# Fitting a minibinder to an AtuA-like ferredoxin fold

The starting design is a 90-residue minibinder that lays its strands and N-terminal loop against the strands of its target, a bacterial AtuA-like ferredoxin-fold domain-containing protein.

Target sequence: MLKIKVTLGEIAYARSGDKGSSSNVGIIFINSQIFDWAVKNLTCDVVGNYFSKIALGGVERYLMENLNAINFILKDSLDGGGSESLLNDAQGKTHAQGLLKMKVTIPKEIISNEV

Starting binder sequence: GRAALVTVKLKKKVDLSEDELEKIAKKAAKKYVKKNGWKYKKLDTYMPFELMDKDGEVRAAFFVYVENDDPEKNKGIVVEIIYKSKKKLN

Modelled complex:
């Protein structure tokens, strides 16, 4: 099976926001095949390690199957990304932009079937 | 986990602000929580996604985080608000 390296931003779009001590990052994948891959591969551990300096209370995730989307909650975050923009430059200016810069290795066939 | 899905369909063409949509989403989520007997300490609404189809139908999906005193009882609700936008007049 042929796999290629892409950023999440090439196969999804995302939004983020903060409420109190938690931050939200919602990510929608461009098709259901990529969503199914993401359910297996974008685990709380993977995302938690990626955001390890921000999500001090860990990561929860909630599947939004009707939208081919996953909603991540970054617990006890350092006020999201707005006040922490310089700390987020390697990962993006917001938590959503940071997540979309994550590089993943994914089967080429589920991406190239974009019709 | 898996978020519960609540759908709100609005019958008329309307343009709604993010704040107006958030109020609709929060009201729908609170009704669902009460109907299901969920106890919570905090209910947070996050602005999620807005998708428009070819016919001008808008799907505004909010994620509502239902925080419990016991973290293992935290829950999520997706509130999907479906309406026709006035902006597709062409």
């Amino acid at each position: 099976m042929l796999k290629i390296k892409v950023t999440l931003g090439e196969i999804a779009y995302a939004r983020s926001g903060d409420k109190g001590s938690s931050s939200n990052v919602g990510i929608i994948f461009i098709n259901s095949q990529i969503f199914d891959w993401a359910v297996k591969n974008l685990t709380c551990d993977v995302v938690g390690n990626y955001f390890s300096k921000i999500a001090l209370g860990g990561v929860e995730r909630y599947l939004m199957e009707n939208l081919n989307a996953i909603n991540f909650i970054l617990k006890d975050s350092l006020d999201g990304g707005g006040s922490e923009s310089l700390l987020n430059d390697a990962q993006g200016k917001t938590h959503a932009q940071g997540l979309l810069k994550m590089k993943v290795t994914i089967p080429k066939e589920i991406i190239s079937n974009e019709v | 986990g898996r978020a519960a899905l609540v759908t709100v369909k609005l019958k008329k063409k309307v343009d709604l602000s993010e704040d107006e949509l958030e109020k609709i989403a929060k009201k729908a989520a609170k009704k669902y929580v009460k109907k299901n007997g969920w106890k919570y300490k905090k209910l947070d609404t996050y602005m999620p996604f807005e998708l428009m189809d070819k016919d001008g139908e808008v799907r505004a999906a909010f994620f509502v985080y239902v925080e419990n005193d016991d973290p293992e009882k935290n829950k999520g609700i997706v509130v999907e608000i479906i309406y026709k936008s006035k902006k597709k007049l062409n």

At the centre, binder F49 rests on target G26, I27 and I28, while binder F63 lies against target Y62, N71 and I73. To one side, binder Y46 covers target G17, K19 and N24, and binder Y65 and N74 hydrogen bond to target E60. At the N-terminus, binder G1 and A3 pair with the backbone of target L63, and binder R2 forms a salt bridge with target E65.

The structures and effects on binding described here all come from computation rather than experiment. Every swap is in the binder, and each variant is built on and compared with the best design so far.

## The second strand and its neighbours

The variant Y46D + M47W is expected to hurt binding. Aspartate at position 46 hydrogen bonds to target N24 but gives up the tyrosine's contacts with target G17 and K19. Next door, tryptophan lies against target R15, which methionine only grazes. The new contacts apparently fail to repay the loss of the ring, although the two effects cannot be separated.

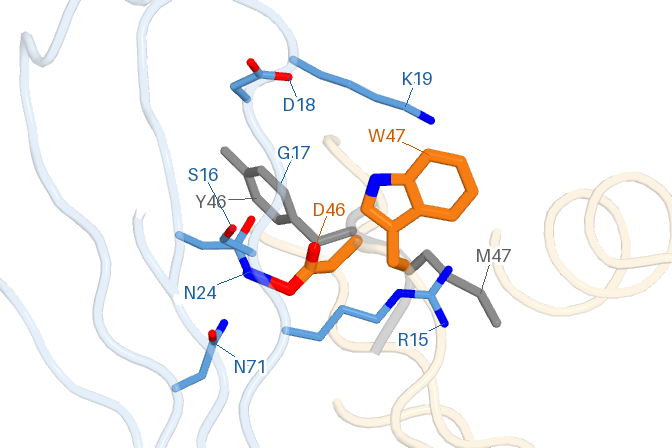
Y46D + M47W near target R15, G17, K19 and N24, with old side chains in gray, new ones in orange and target residues in blue. Only one of the repeated predictions is pictured each time, with dashes for its possible hydrogen bonds; a bond that most other predictions lack is treated as absent in the text.

Y46T + Y65L is expected to hurt a great deal. Threonine still meets target K19 and N24 but misses G17. On the third strand, leucine keeps only target Y62, losing the tyrosine's contact with target I73 and its hydrogen bond to target E60. Binder N74 also loses its bond to that glutamate. Reduced coverage and an unpartnered carboxylate probably both contribute.

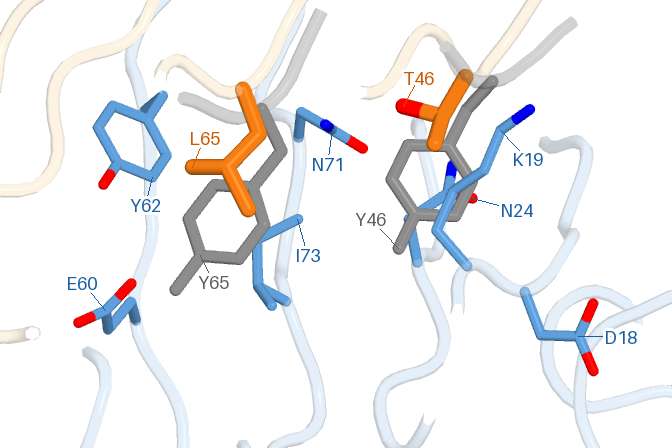
Y46T + Y65L beside target K19, N24, E60, Y62 and I73.

With L51V + G76F, the expected harm is again large. Originally, binder L51 on the second strand has no lasting contact, and binder G76 on the fourth only brushes target Y62. The variant cannot be placed reliably on the target. A large ring in place of glycine might crowd the interface or disturb the fold, but the cause remains uncertain.

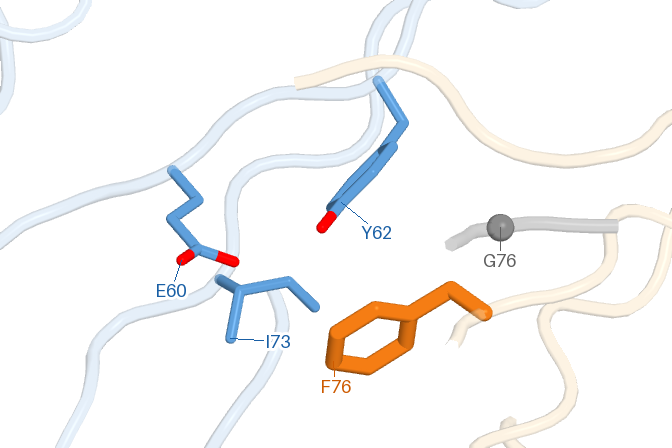
G76F with target E60, Y62 and I73.

## The central aromatic patch

F49Y + K75W is expected to hurt. Tyrosine at position 49 keeps target I28 and reaches L67, but leaves target G26 and I27. On the fourth strand, tryptophan skims target Y62 much as lysine does. The binder's N-terminus also loses its backbone bonds to target L63 and its salt bridge to target E65, suggesting that the cost extends beyond the swapped sites.

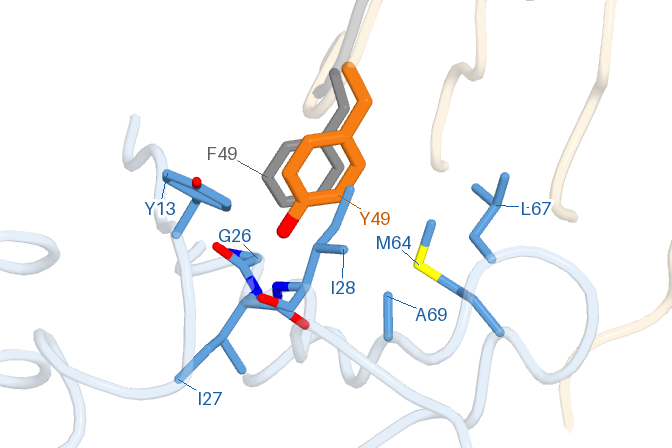
F49Y among target G26, I27, I28 and L67.

Pairing A3M + F63H is also expected to hurt. Position 3, which starts with a backbone bond to target L63, now sets a methionine against target Y62. On the third strand, histidine keeps target Y62 and hydrogen bonds to N71, but loses the phenylalanine's contact with target I73. A smaller, more polar ring may cover this partly hydrophobic surface less well.

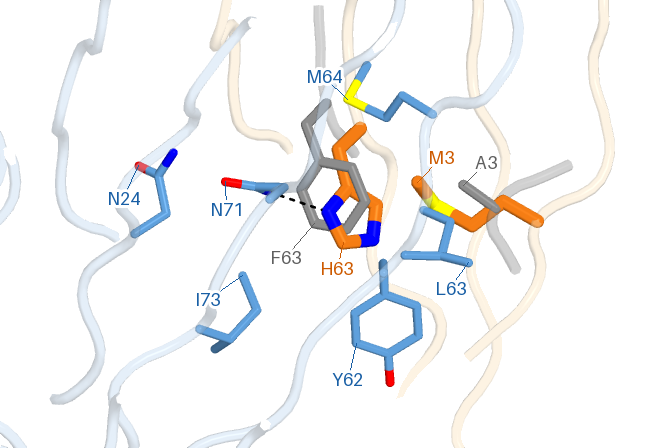
A3M + F63H near target Y62, L63, N71 and I73.

F49S + F63Q is expected to hurt severely. Both central phenylalanines give way to polar side chains, and no dependable bound arrangement emerges. Since the original rings cover target I28, Y62 and I73, a reasonable inference is that the interface relies on burying nonpolar surface here.

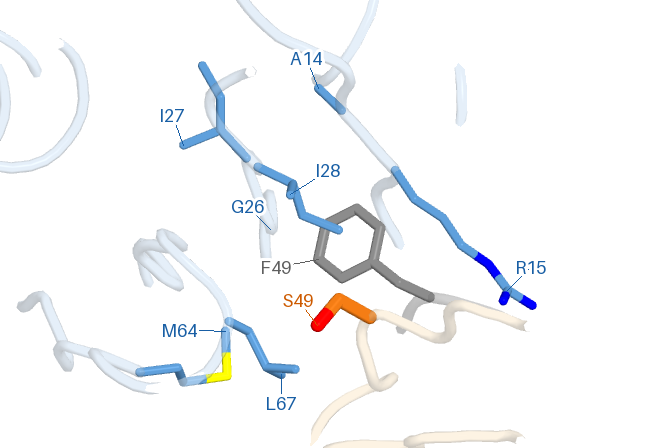
F49S with target G26, I27 and I28.

For Y46H + F63E, binding is expected to suffer badly too. The swaps replace the rings that lie on target K19 and Y62, and the binder's placement becomes too uncertain to assign new contacts. Burying a glutamate where phenylalanine sits could be costly, though the histidine may share the blame.

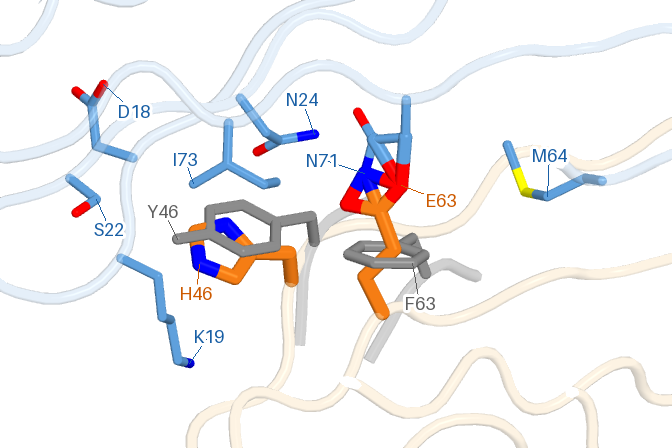
Y46H + F63E beside target K19, N24, N71 and I73.

## The N-terminal edge and nearby sheet

L5P + N36Q is expected to help. On the first strand, leucine rests against target N66, whereas proline hardly reaches it. Position 36, in the first helix, makes no lasting target contact with either side chain. These contacts do not explain the gain. Both swaps are carried forward in the best design so far.

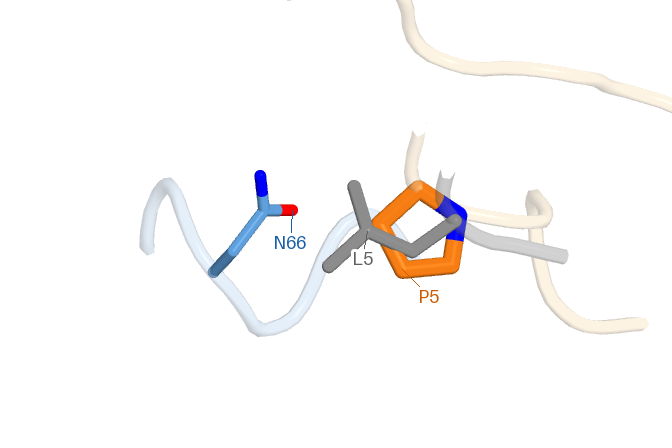
L5P next to target N66.

On that background, R2L + F63Y is expected to hurt considerably. Leucine touches target L63 and E65 but cannot reproduce arginine's salt bridge. Tyrosine keeps target Y62, N71 and I73 while losing target M64, which binder F63 reaches in the best design so far. The missing charge pair, a hydroxyl poorly suited to its surroundings, or both could account for the loss.

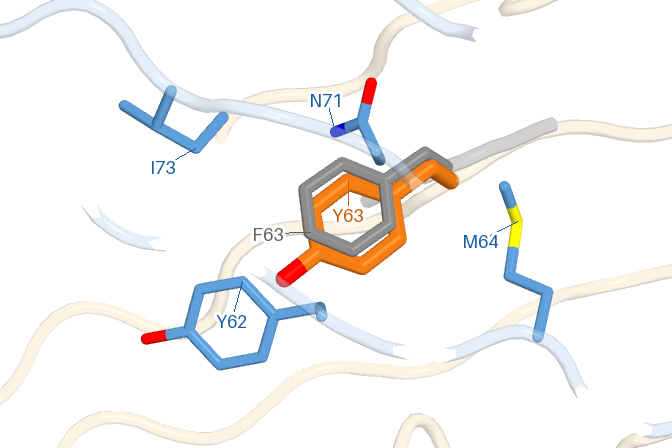
F63Y among target Y62, M64, N71 and I73.

## The middle of the second strand

M47L + P48D is expected to help binding. Leucine keeps methionine's contact with target R15, drops target S16 and makes a backbone hydrogen bond to that arginine. Aspartate replaces a proline that by now only grazes target R15, and it hydrogen bonds to target N24. Binder F49 meanwhile trades target G26 for L67. The added hydrogen bonds offer a plausible explanation, and both swaps are kept.

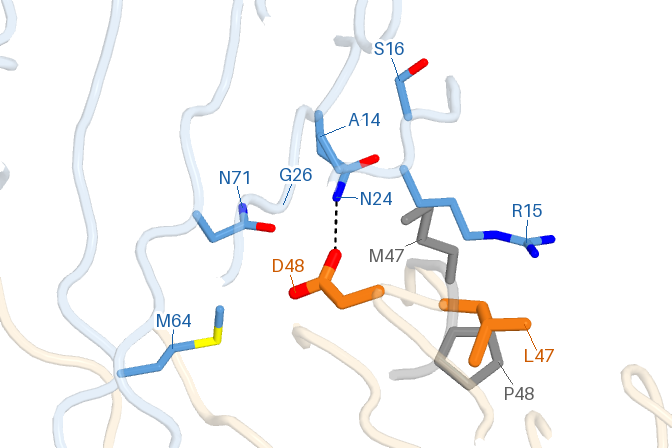
M47L + P48D near target R15, S16 and N24.

Changing position 48 again, in D48I + E67V, is expected to help further. Isoleucine gives up the bond to target N24 and settles against target I28 and M64. Binder position 67, on the third strand, has no persistent contact before or after. Elsewhere, binder V78 gains target L67 and binder R2 gains target L63, while binder F63 leaves target I73. Target R15 loses its hydrogen bond from binder L47 and a salt bridge from binder E18.

Hydrophobic burial seems to outweigh the lost polar contacts, though an indirect contribution from the valine cannot be excluded. Both swaps enter the best design so far, with isoleucine superseding the aspartate.

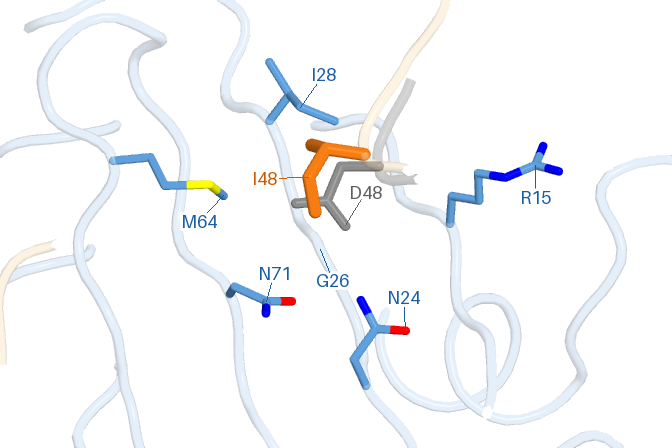
D48I with target N24, I28 and M64.

Y46F + F49I is expected to leave binding about the same. Phenylalanine retains the tyrosine's current contacts with target G17, D18, K19, N24 and I73 and adds S23, which suggests that the ring matters more than its hydroxyl. Isoleucine at position 49 holds target I28 but loses L67, which binder A61 now meets. Gains and losses may simply cancel, and neither swap is carried forward.

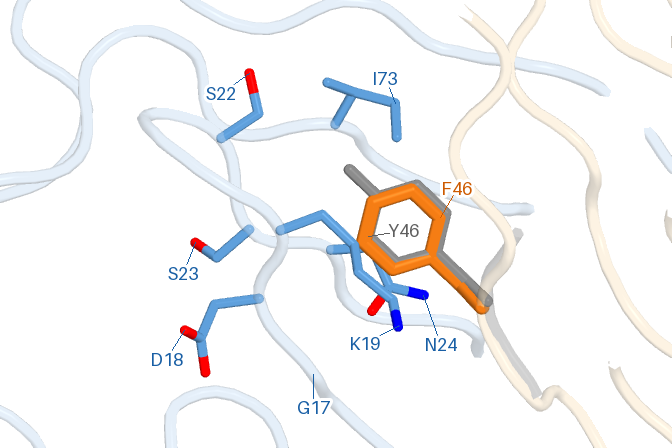
Y46F against target G17, D18, K19, S23, N24 and I73.

## Around target E60, Y62 and I28

The variant Y65W + G76W is expected to hurt greatly. Tryptophan at position 76 rests on target Y62, which glycine scarcely touches, but tryptophan at position 65 keeps none of the tyrosine's hold on target E60, Y62 and I73. The binder shifts, and its G1 and A3 lose their backbone bonds to target L63. The bulky rings appear to displace more than they add.

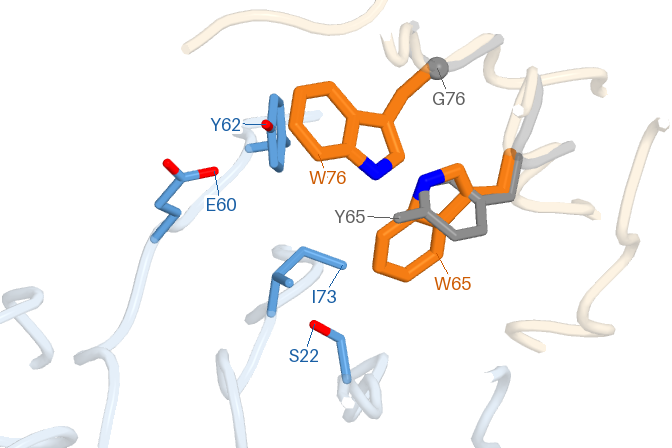
Y65W + G76W near target E60, Y62 and I73, with the old binder laid onto the new pose.

F49W + N74H is expected to hurt as well. Tryptophan keeps target I28 but exchanges target L67 for Y13. In the binder's loop, histidine only skims target E60 and Y62, so the asparagine's hydrogen bond to the glutamate disappears. Binder V78 also loses target L67. Either the altered hydrophobic fit or the missing bond could be responsible.

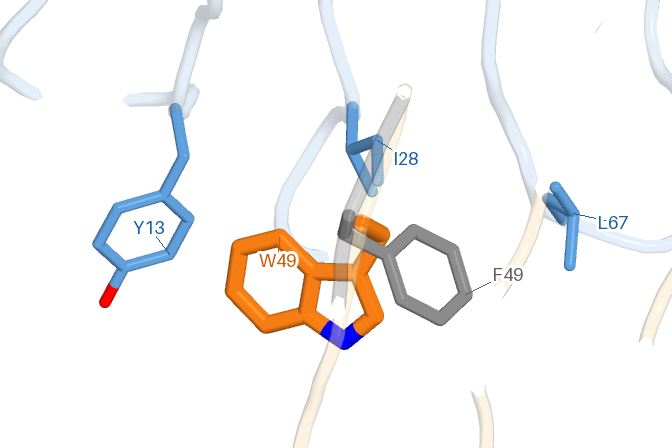
F49W beside target Y13, I28 and L67.

A large loss of binding is expected from F63T + P71I. Binder F63 covers target Y62, M64 and N71 in the best design so far, while binder loop residue P71 lies at the fringe, near target E60 and K75. The variant has no trustworthy docked structure. Removing the central ring is a likely cause, although replacing proline may also loosen the loop.

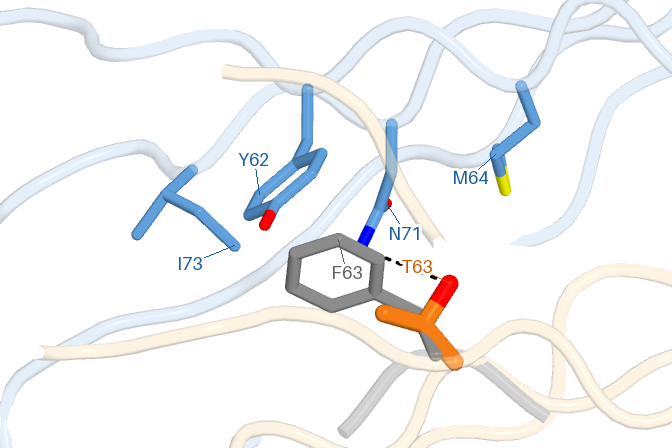
F63T with target Y62, M64, N71 and I73.

A3L + F63H is expected to hurt substantially. Leucine, replacing the alanine whose backbone bonds to target L63, lies against target Y62 and M64. Histidine again keeps target Y62 and hydrogen bonds to N71, but leaves target M64, and binder Y46 loses target G17 and D18. Both variants containing F63H also enlarge position 3, so crowding there cannot be distinguished from the histidine's own effect.

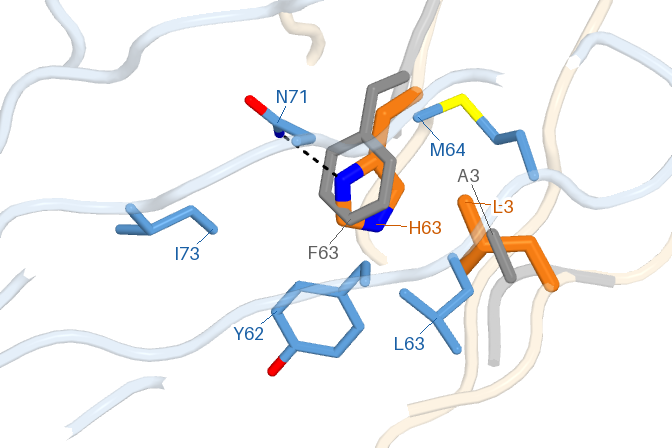
A3L + F63H near target Y62, L63, M64 and N71.

## The interface as a whole

The best design overall carries L5P + N36Q + M47L + P48I + E67V, and it is predicted to bind far better than the starting design.

Final binder sequence: GRAAPVTVKLKKKVDLSEDELEKIAKKAAKKYVKKQGWKYKKLDTYLIFELMDKDGEVRAAFFVYVVNDDPEKNKGIVVEIIYKSKKKLN

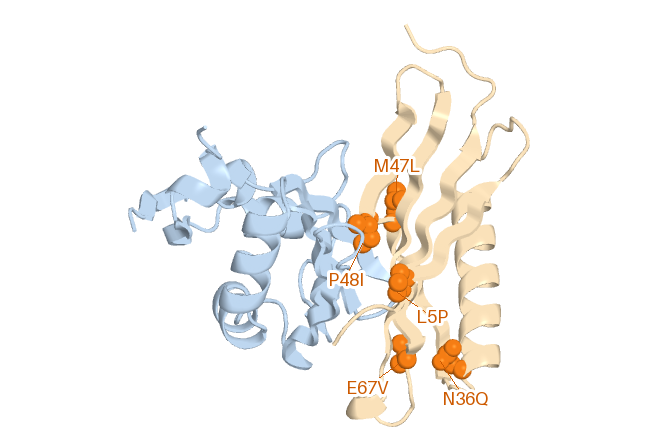
The whole final complex, with the target in pale blue, the binder in pale orange and side chains that differ from the start as orange spheres.

The predictions favor a hydrophobic centre, with binder I48, F49, F63 and V78 covering target I28, Y62, M64 and L67, and binder L47 alongside on target R15. Position 48 accepts a hydrogen-bonding aspartate, but the design with isoleucine fares better. Position 49 appears to suit phenylalanine or isoleucine. At position 63 phenylalanine is the safest choice: every variant replacing it fares worse, although each also carries another swap.

Around that centre, the predictions favor tyrosine or phenylalanine at binder position 46, and binder Y65 and N74 as hydrogen-bond partners for target E60. They also favor an N-terminus that pairs with the backbone of target L63, keeps a small residue at position 3 and offers arginine at position 2 to target E65. The changes they discourage are polar replacements for the contacting aromatic rings, bulky rings at binder position 76, and swaps that gain a local contact while breaking the bonds to target E60, L63 or E65.